Scientist: The target is a helix-turn-helix domain-containing protein from Nonomuraea, and the starting design is an 88-residue minibinder.

Target: MKSSPKVDGRQQQDDHLPLLLTIPQVAKELGLKSRDAVYDRIRSGQLRAVDVAGPGSTRTLLRVPADSLRDYIRACPEVHNP

Starting design: SLIKEIIDLFAQYFGLEQLEIIFSGKASPEEYRRIIRENFIDGSMARELLEETAKELGLSVDELIRIMKENNMGEDFLKEILEFIKQN

Structure prediction before any mutation:
Amino acid sequence: MKSSPKVDGRQQQDDHLPLLLTIPQVAKELGLKSRDAVYDRIRSGQLRAVDVAGPGSTRTLLRVPADSLRDYIRACPEVHNP
Amino acid sequence: SLIKEIIDLFAQYFGLEQLEIIFSGKASPEEYRRIIRENFIDGSMARELLEETAKELGLSVDELIRIMKENNMGEDFLKEILEFIKQN
Repeated sequence: MKSSPKVDGRQQQDDHLPLLLTIPQVAKELGLKSRDAVYDRIRSGQLRAVDVAGPGSTRTLLRVPADSLRDYIRACPEVHNP
Repeated sequence: SLIKEIIDLFAQYFGLEQLEIIFSGKASPEEYRRIIRENFIDGSMARELLEETAKELGLSVDELIRIMKENNMGEDFLKEILEFIKQN
């Protein structure tokens, strides 16, 4: 095996993302222009979301873990000839 | 209370630290603009904050803005986000 890259990327990703992103924050990170685009990816299972609303809350409070966003990006097909 | 409901609905858009800044009323315009840019790609998405919050409460956007101003709820932030919506 060839040597590993000299600087890993883990520190860069961890430094700029909160552990849990709001739906608009995910849209912003992915360059999507609507929250519906993010919800579509959650419904399809491409993005994982968690409900962090407290017990007794009448509303859900969705967050996307940063690892889910990283996994989503990694799973996107590479484009070699745009 | 209506105040708590507004804060809970804004939590759909902003993280906890951002909410504290927004509702503290003590940040600079530049800090509010940074939060807006971190959360919204354009004015259409920022407008959704106000429209969806108002809709959930059975209010018009104008009524929501008036209530927030009357209760000293993020008035300086509102100024910056309304400017962002107008320009983007």

How does the binder sit?

Colleague: All structures and outcomes here are model predictions, with nothing measured experimentally. The binder's first helix meets the target's Thr22, Pro24 and Arg35 and the loop from Arg59 to Arg63. Its second and third helices reach the target's Gln25 and Lys28, while the next loop and fourth helix cover the stretch from Pro24 to Arg35.

Scientist: The first round is Y13F. The binder's Tyr13, in helix 1, packs against the target's Pro24 and Arg35, hydrogen-bonds to Arg35 and has a backbone hydrogen bond with Thr22. What happens without its hydroxyl?

Colleague: Predicted affinity is higher, so Y13F is carried forward. Phe13 keeps everything except the hydrogen bond to Arg35. That arginine gains a salt bridge with the binder's Glu52, while the binder's Ile41 loses the target's Lys33. The ring seems to matter more than the hydroxyl.

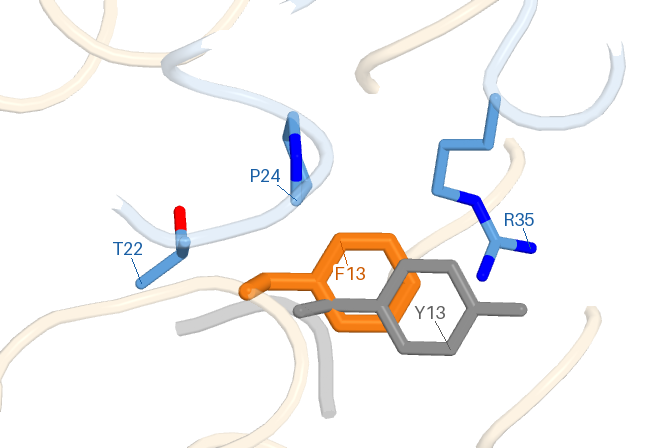
Y13F, with the old side chain in gray, the new one in orange and the target's Thr22, Pro24 and Arg35 in blue. Here and below, any dashes link polar atoms that lie close in one sampled model; the description keeps to bonds found in a majority of the models.

Scientist: Next is M45W. The binder's Met45, in helix 4, lies against the target's Pro24, Ala27, Lys33 and Ser34.

Colleague: It ranks far lower than the best design so far. Tryptophan keeps those contacts and hydrogen-bonds to the Lys33 backbone, but the binder's Ile41 loses the target's Gly31, and its Asp42 loses a salt bridge with Lys33. The rigid bulk probably disturbs the neighboring loop.

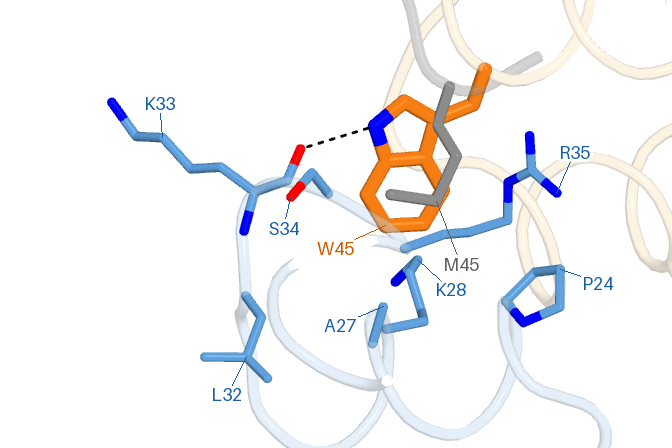
M45W amid the target's Pro24, Ala27, Lys33 and Ser34.

Scientist: And M45D, replacing the same methionine on that patch?

Colleague: The design is much less likely to bind, by the model. No reliable pose emerges, so there are no contacts to read. A short, charged side chain plausibly cannot supply methionine's nonpolar packing.

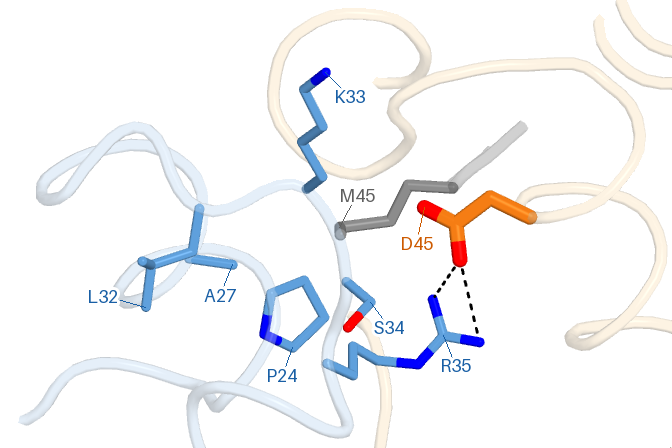
M45D with the target's Pro24, Ala27, Lys33 and Ser34.

Scientist: What about E38K? The binder's Glu38, in helix 3, only grazes the target's Gln25 and Lys28.

Colleague: Predicted affinity is about the same, and the edit is not kept. Lysine brushes the target's His16, Lys28 and Glu29, and the binder's Asp42 loses its salt bridge with Lys33. Tolerating a charge reversal suggests that this position contributes little.

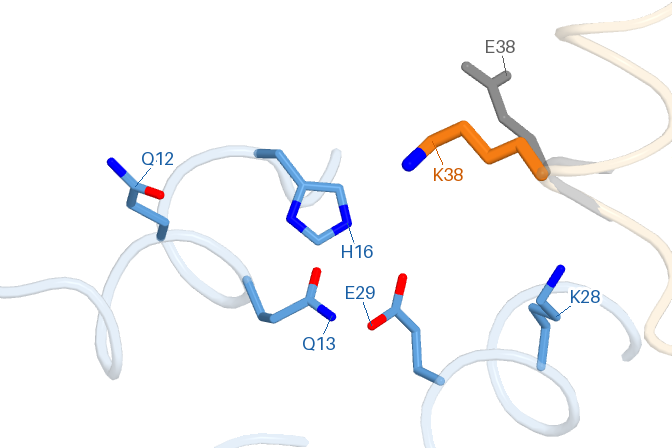
E38K near the target's His16, Lys28 and Glu29.

Scientist: Then E38D, which shortens that lightly touching glutamate?

Colleague: The ranking hardly moves, so Glu38 stays. Aspartate skims the same target residues, Gln25 and Lys28, which fits a position at the margin of the interface.

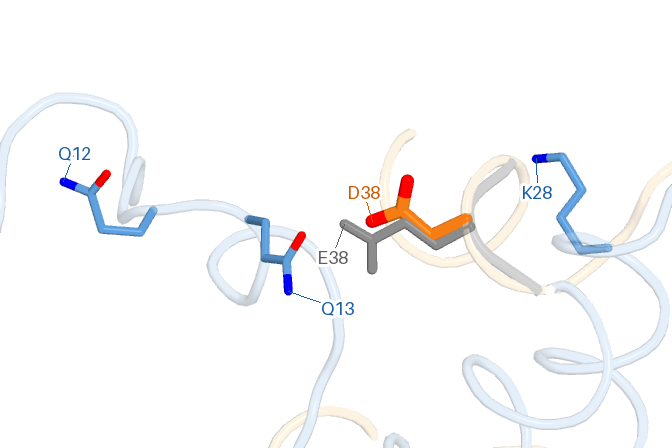
E38D with the target's Gln12, Gln13 and Lys28.

Scientist: Now F14M. The binder's Phe14, in the loop after helix 1, has a backbone hydrogen bond with the target's Arg63.

Colleague: This one is more likely to bind, by the model, and the best design so far now carries Y13F and F14M. Met14 makes only glancing contact with the target's Thr22 and Arg63. The binder's Ile41 regains Lys33, while its Asp42 loses the salt bridge there. These contacts don't readily explain the gain, though a flexible side chain may let the binder settle better.

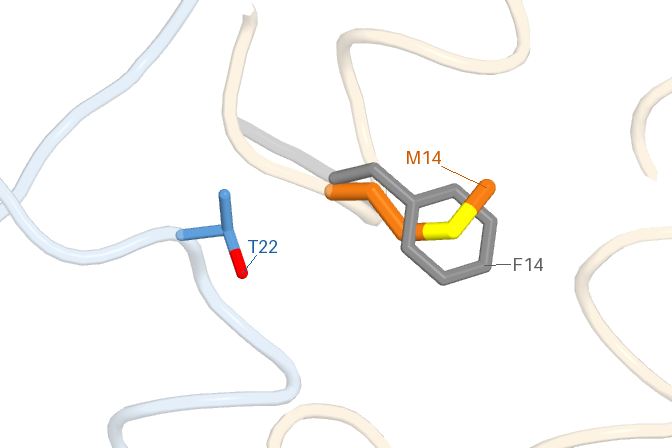
F14M beside the target's Thr22.

Scientist: How does F40S fare? The binder's Phe40, in the loop between helices 3 and 4, rests on the target's Pro24.

Colleague: Predicted affinity is far lower. Ser40 touches the target's Lys28 instead. The binder's Phe13 loses Thr22 and Pro24, and its Arg37 loses a backbone hydrogen bond with Lys28. New contacts form with the target's Gln25, Arg59 and Leu61, suggesting that the binder shifts without the ring to seat it.

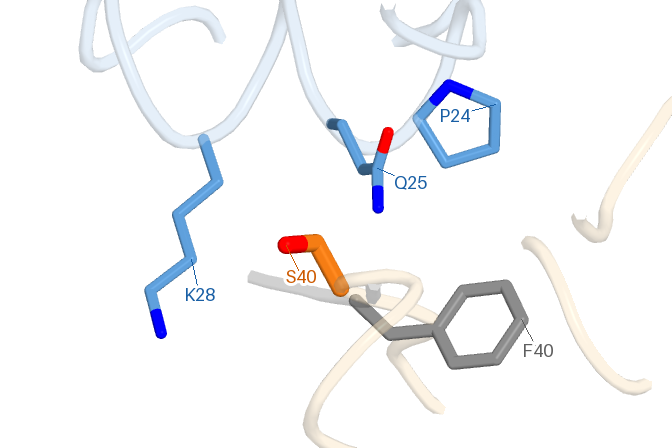
F40S with the target's Pro24, Gln25 and Lys28.

Scientist: The next round is E48R. The binder's Glu48, in helix 4, forms a salt bridge with the target's Arg35.

Colleague: It falls far lower in the ranking, and the model finds no dependable placement. The likely cause is that an attractive pair of charges becomes a repulsive one.

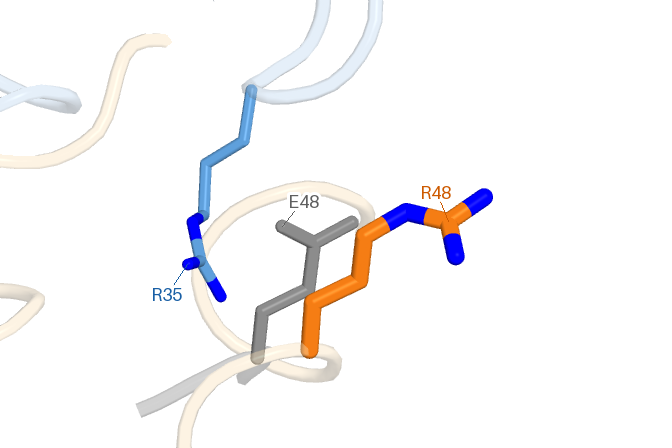
E48R and the target's Arg35.

Scientist: What of F40Y, adding a hydroxyl to the binder's ring on the target's Pro24?

Colleague: By the model, binding is much less likely. Like serine, tyrosine trades Pro24 for Lys28. The binder's Phe13 loses Thr22, its Arg37 and Ile41 lose Lys28, and contacts appear at the target's Arg59 and Leu61. A ring alone is not enough, perhaps because the site cannot accommodate a polar tip.

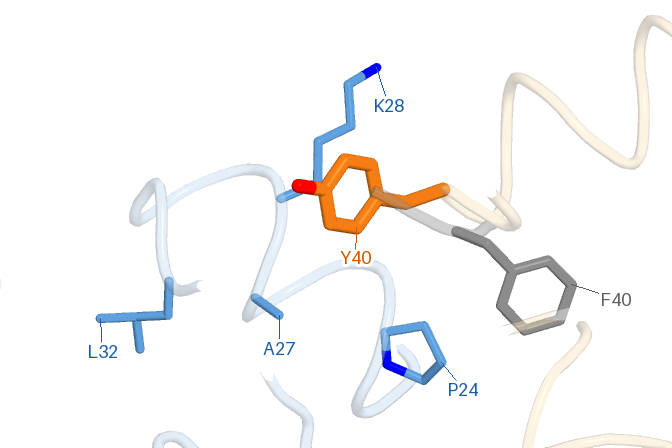
F40Y among the target's Pro24, Ala27, Lys28 and Leu32.

Scientist: And F13D? The binder's Phe13 packs against the target's Pro24 and Arg35, with the backbone hydrogen bond to Thr22.

Colleague: Predicted affinity is much lower. Yet Asp13 retains Thr22 and Pro24 and forms a salt bridge with Arg35, which also gains contacts with the binder's Met45 and Glu48. The contact pattern doesn't explain the drop. Possibly the charge pair cannot repay the cost of shielding aspartate from water and losing the broad ring.

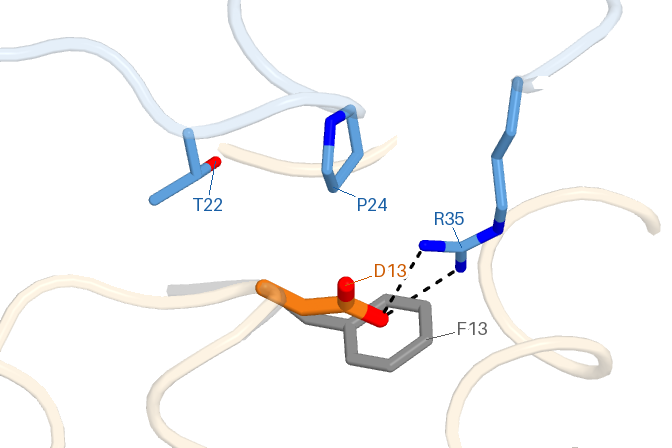
F13D with the target's Thr22, Pro24 and Arg35.

Scientist: Next, I41K. The binder's Ile41, in the loop before helix 4, nestles against the target's Lys28, Gly31 and Lys33.

Colleague: That ranks far lower. Lys41 touches Lys28 and Leu32 but leaves Gly31 and Lys33. The binder's Arg37 loses its hydrogen bond with Lys28, although its Glu56 gains a salt bridge with the target's Arg59. Isoleucine probably suits the nonpolar stems of the target's lysines, whose charged tips would repel another lysine.

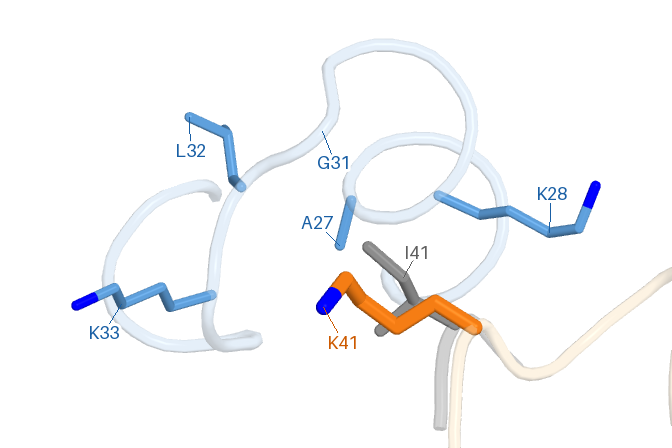
I41K beside the target's Lys28, Gly31, Leu32 and Lys33.

Scientist: What does N39Q do? The binder's Asn39, in helix 3, hydrogen-bonds to the target's Gln25.

Colleague: It lowers predicted affinity. Gln39 still lies against Gln25, but the hydrogen bond is gone. The extra carbon likely carries the amide out of position.

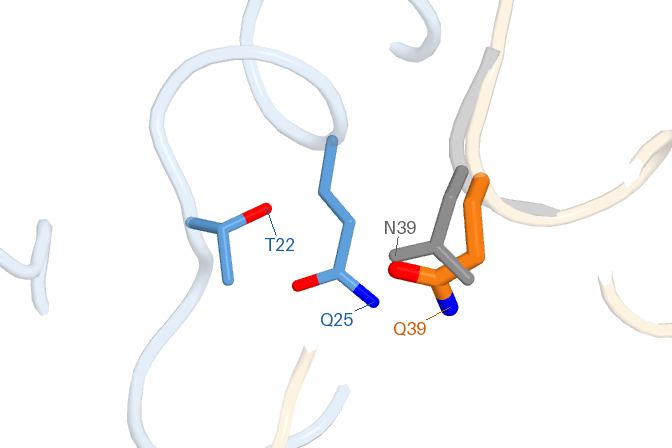
N39Q with the target's Thr22 and Gln25.

Scientist: And E5D? The binder's Glu5, in helix 1, makes a salt bridge with the target's Arg59.

Colleague: The design is about as likely to bind, by the model, and Glu5 is retained. Aspartate makes the same salt bridge, presumably because the long, flexible arginine can reach either acid.

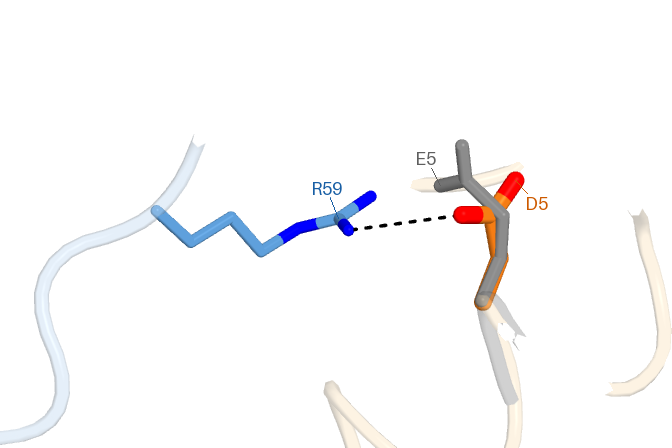
E5D and the target's Arg59.

Scientist: Then I41Q, putting a neutral amide where the binder's isoleucine meets the target's Lys28, Gly31 and Lys33?

Colleague: It ranks lower, though the drop is smaller than with lysine. Gln41 keeps only Lys28. The binder's Arg37 again loses its hydrogen bond, while its Ala11 picks up the target's Leu61. This suggests that losing the nonpolar fit is costly, and that a positive charge adds to the cost.

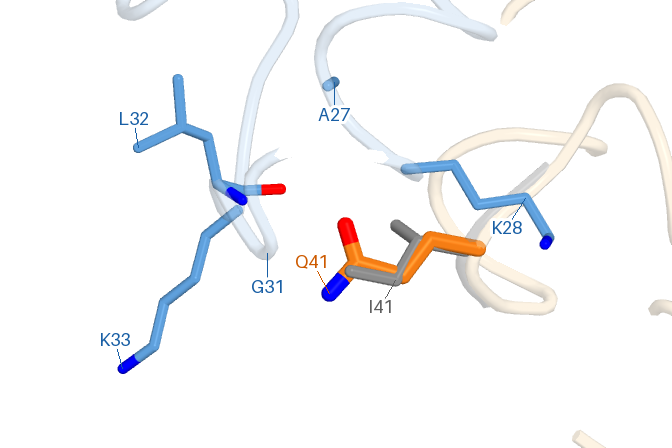
I41Q by the target's Lys28, Gly31 and Lys33.

Scientist: How about F40N, an amide replacing the binder's ring against the target's Pro24?

Colleague: Here predicted affinity is far lower. Asn40 also ends up on the target's Lys28. The binder's Phe13, Arg37 and Asn39 lose their hydrogen bonds with Thr22, Lys28 and Gln25, respectively, as contacts appear at the target's Arg59 and Leu61. Serine, tyrosine and asparagine all give up Pro24, so nonpolar packing there seems to hold the binder in register.

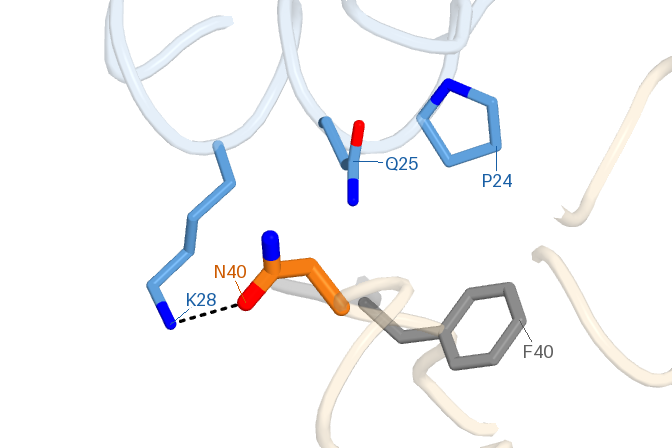
F40N near the target's Pro24, Gln25 and Lys28.

Scientist: Now F13I, exchanging the binder's ring on the target's Pro24 and Arg35 for a branched hydrocarbon.

Colleague: The model makes it much less likely to bind and cannot place it with confidence. Being nonpolar appears insufficient. Tyrosine and phenylalanine both offer a flat face to proline and arginine, which isoleucine and aspartate lack.

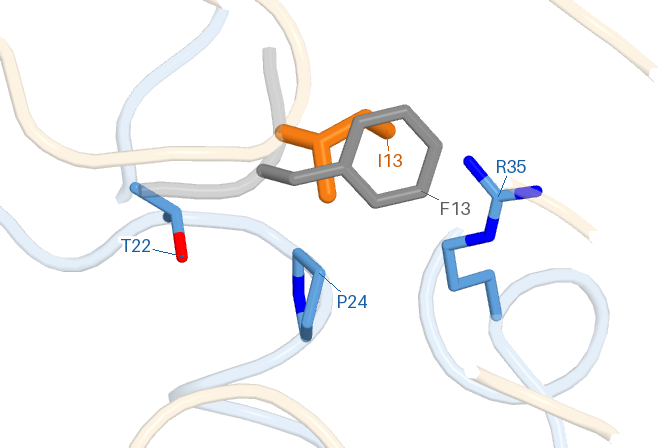
F13I with the target's Thr22, Pro24 and Arg35.

Scientist: What happens with M14G? The binder's Met14 just brushes the target's Thr22 and Arg63.

Colleague: The design ranks far lower, with no trustworthy pose. Such light contacts don't account for that. Glycine may loosen the loop next to the binder's Phe13, or remove internal packing that methionine and phenylalanine both provide.

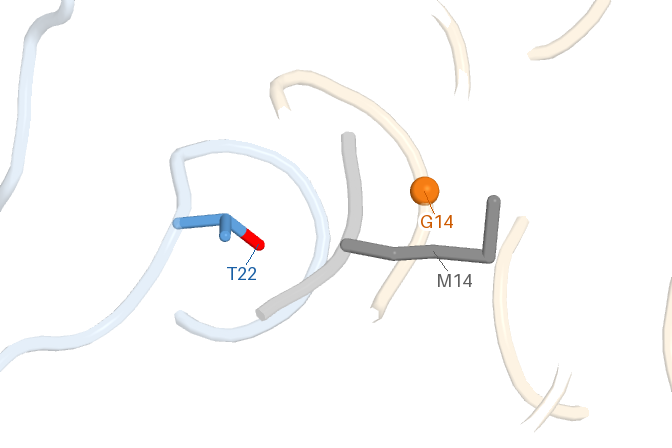
M14G next to the target's Thr22.

Scientist: And M45R? In the best design so far, the binder's Met45 packs against the target's Pro24, Ser34 and Arg35.

Colleague: Predicted affinity comes out much lower. Arg45 hydrogen-bonds to the target's Lys33 backbone but loses that packing. The binder's Phe40 comes off Pro24, and its Arg37 and Ile41 lose Lys28, though its Ala11 gains the target's Leu61. As with tryptophan, a new hydrogen bond apparently cannot compensate for an unsettled loop.

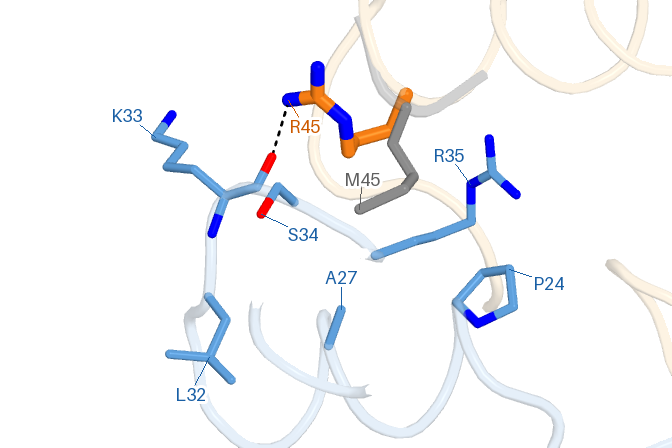
M45R amid the target's Pro24, Lys33, Ser34 and Arg35.

Scientist: Which design is best overall?

Colleague: The one with Y13F and F14M. It ranks far higher than the start, and its predicted interface is confident.

Final design: SLIKEIIDLFAQFMGLEQLEIIFSGKASPEEYRRIIRENFIDGSMARELLEETAKELGLSVDELIRIMKENNMGEDFLKEILEFIKQN

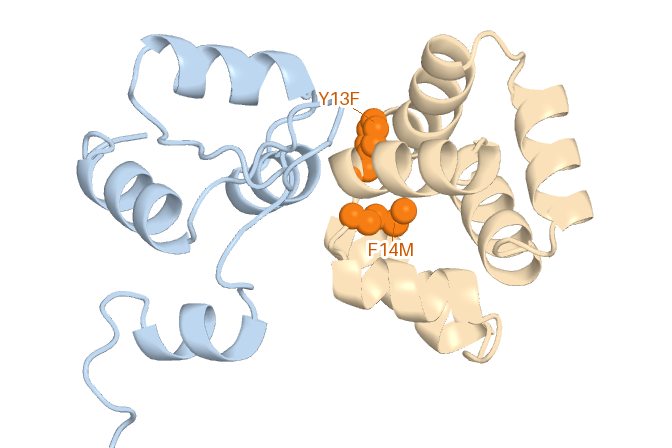
The final complex, with the target in pale blue, the binder in pale orange and the side chains changed by Y13F and F14M as orange spheres.

Scientist: So what does this target want from a binder?

Colleague: The predictions favor a nonpolar cluster around the target's Pro24: phenylalanine at binder positions 13 and 40, and methionine at 45. Beside it, the binder's Ile41 suits the target's Lys28, Gly31 and Lys33. Position 14 does best with methionine among the residues tried, despite making little contact.

Around that cluster, they favor acids facing the target's arginines: the binder's Glu48, joined by Glu52, at Arg35, and either glutamate or aspartate at position 5 for Arg59. The binder's Asn39 seems to have the length needed to hydrogen-bond to the target's Gln25, while position 38 tolerates either charge.

They disfavor polar replacements at binder positions 40 and 41, losing the ring at 13, glycine at 14, charge or extra bulk at 45, and a positive charge at 48. In these models, a new hydrogen bond or salt bridge does not make up for disturbing the nonpolar fit.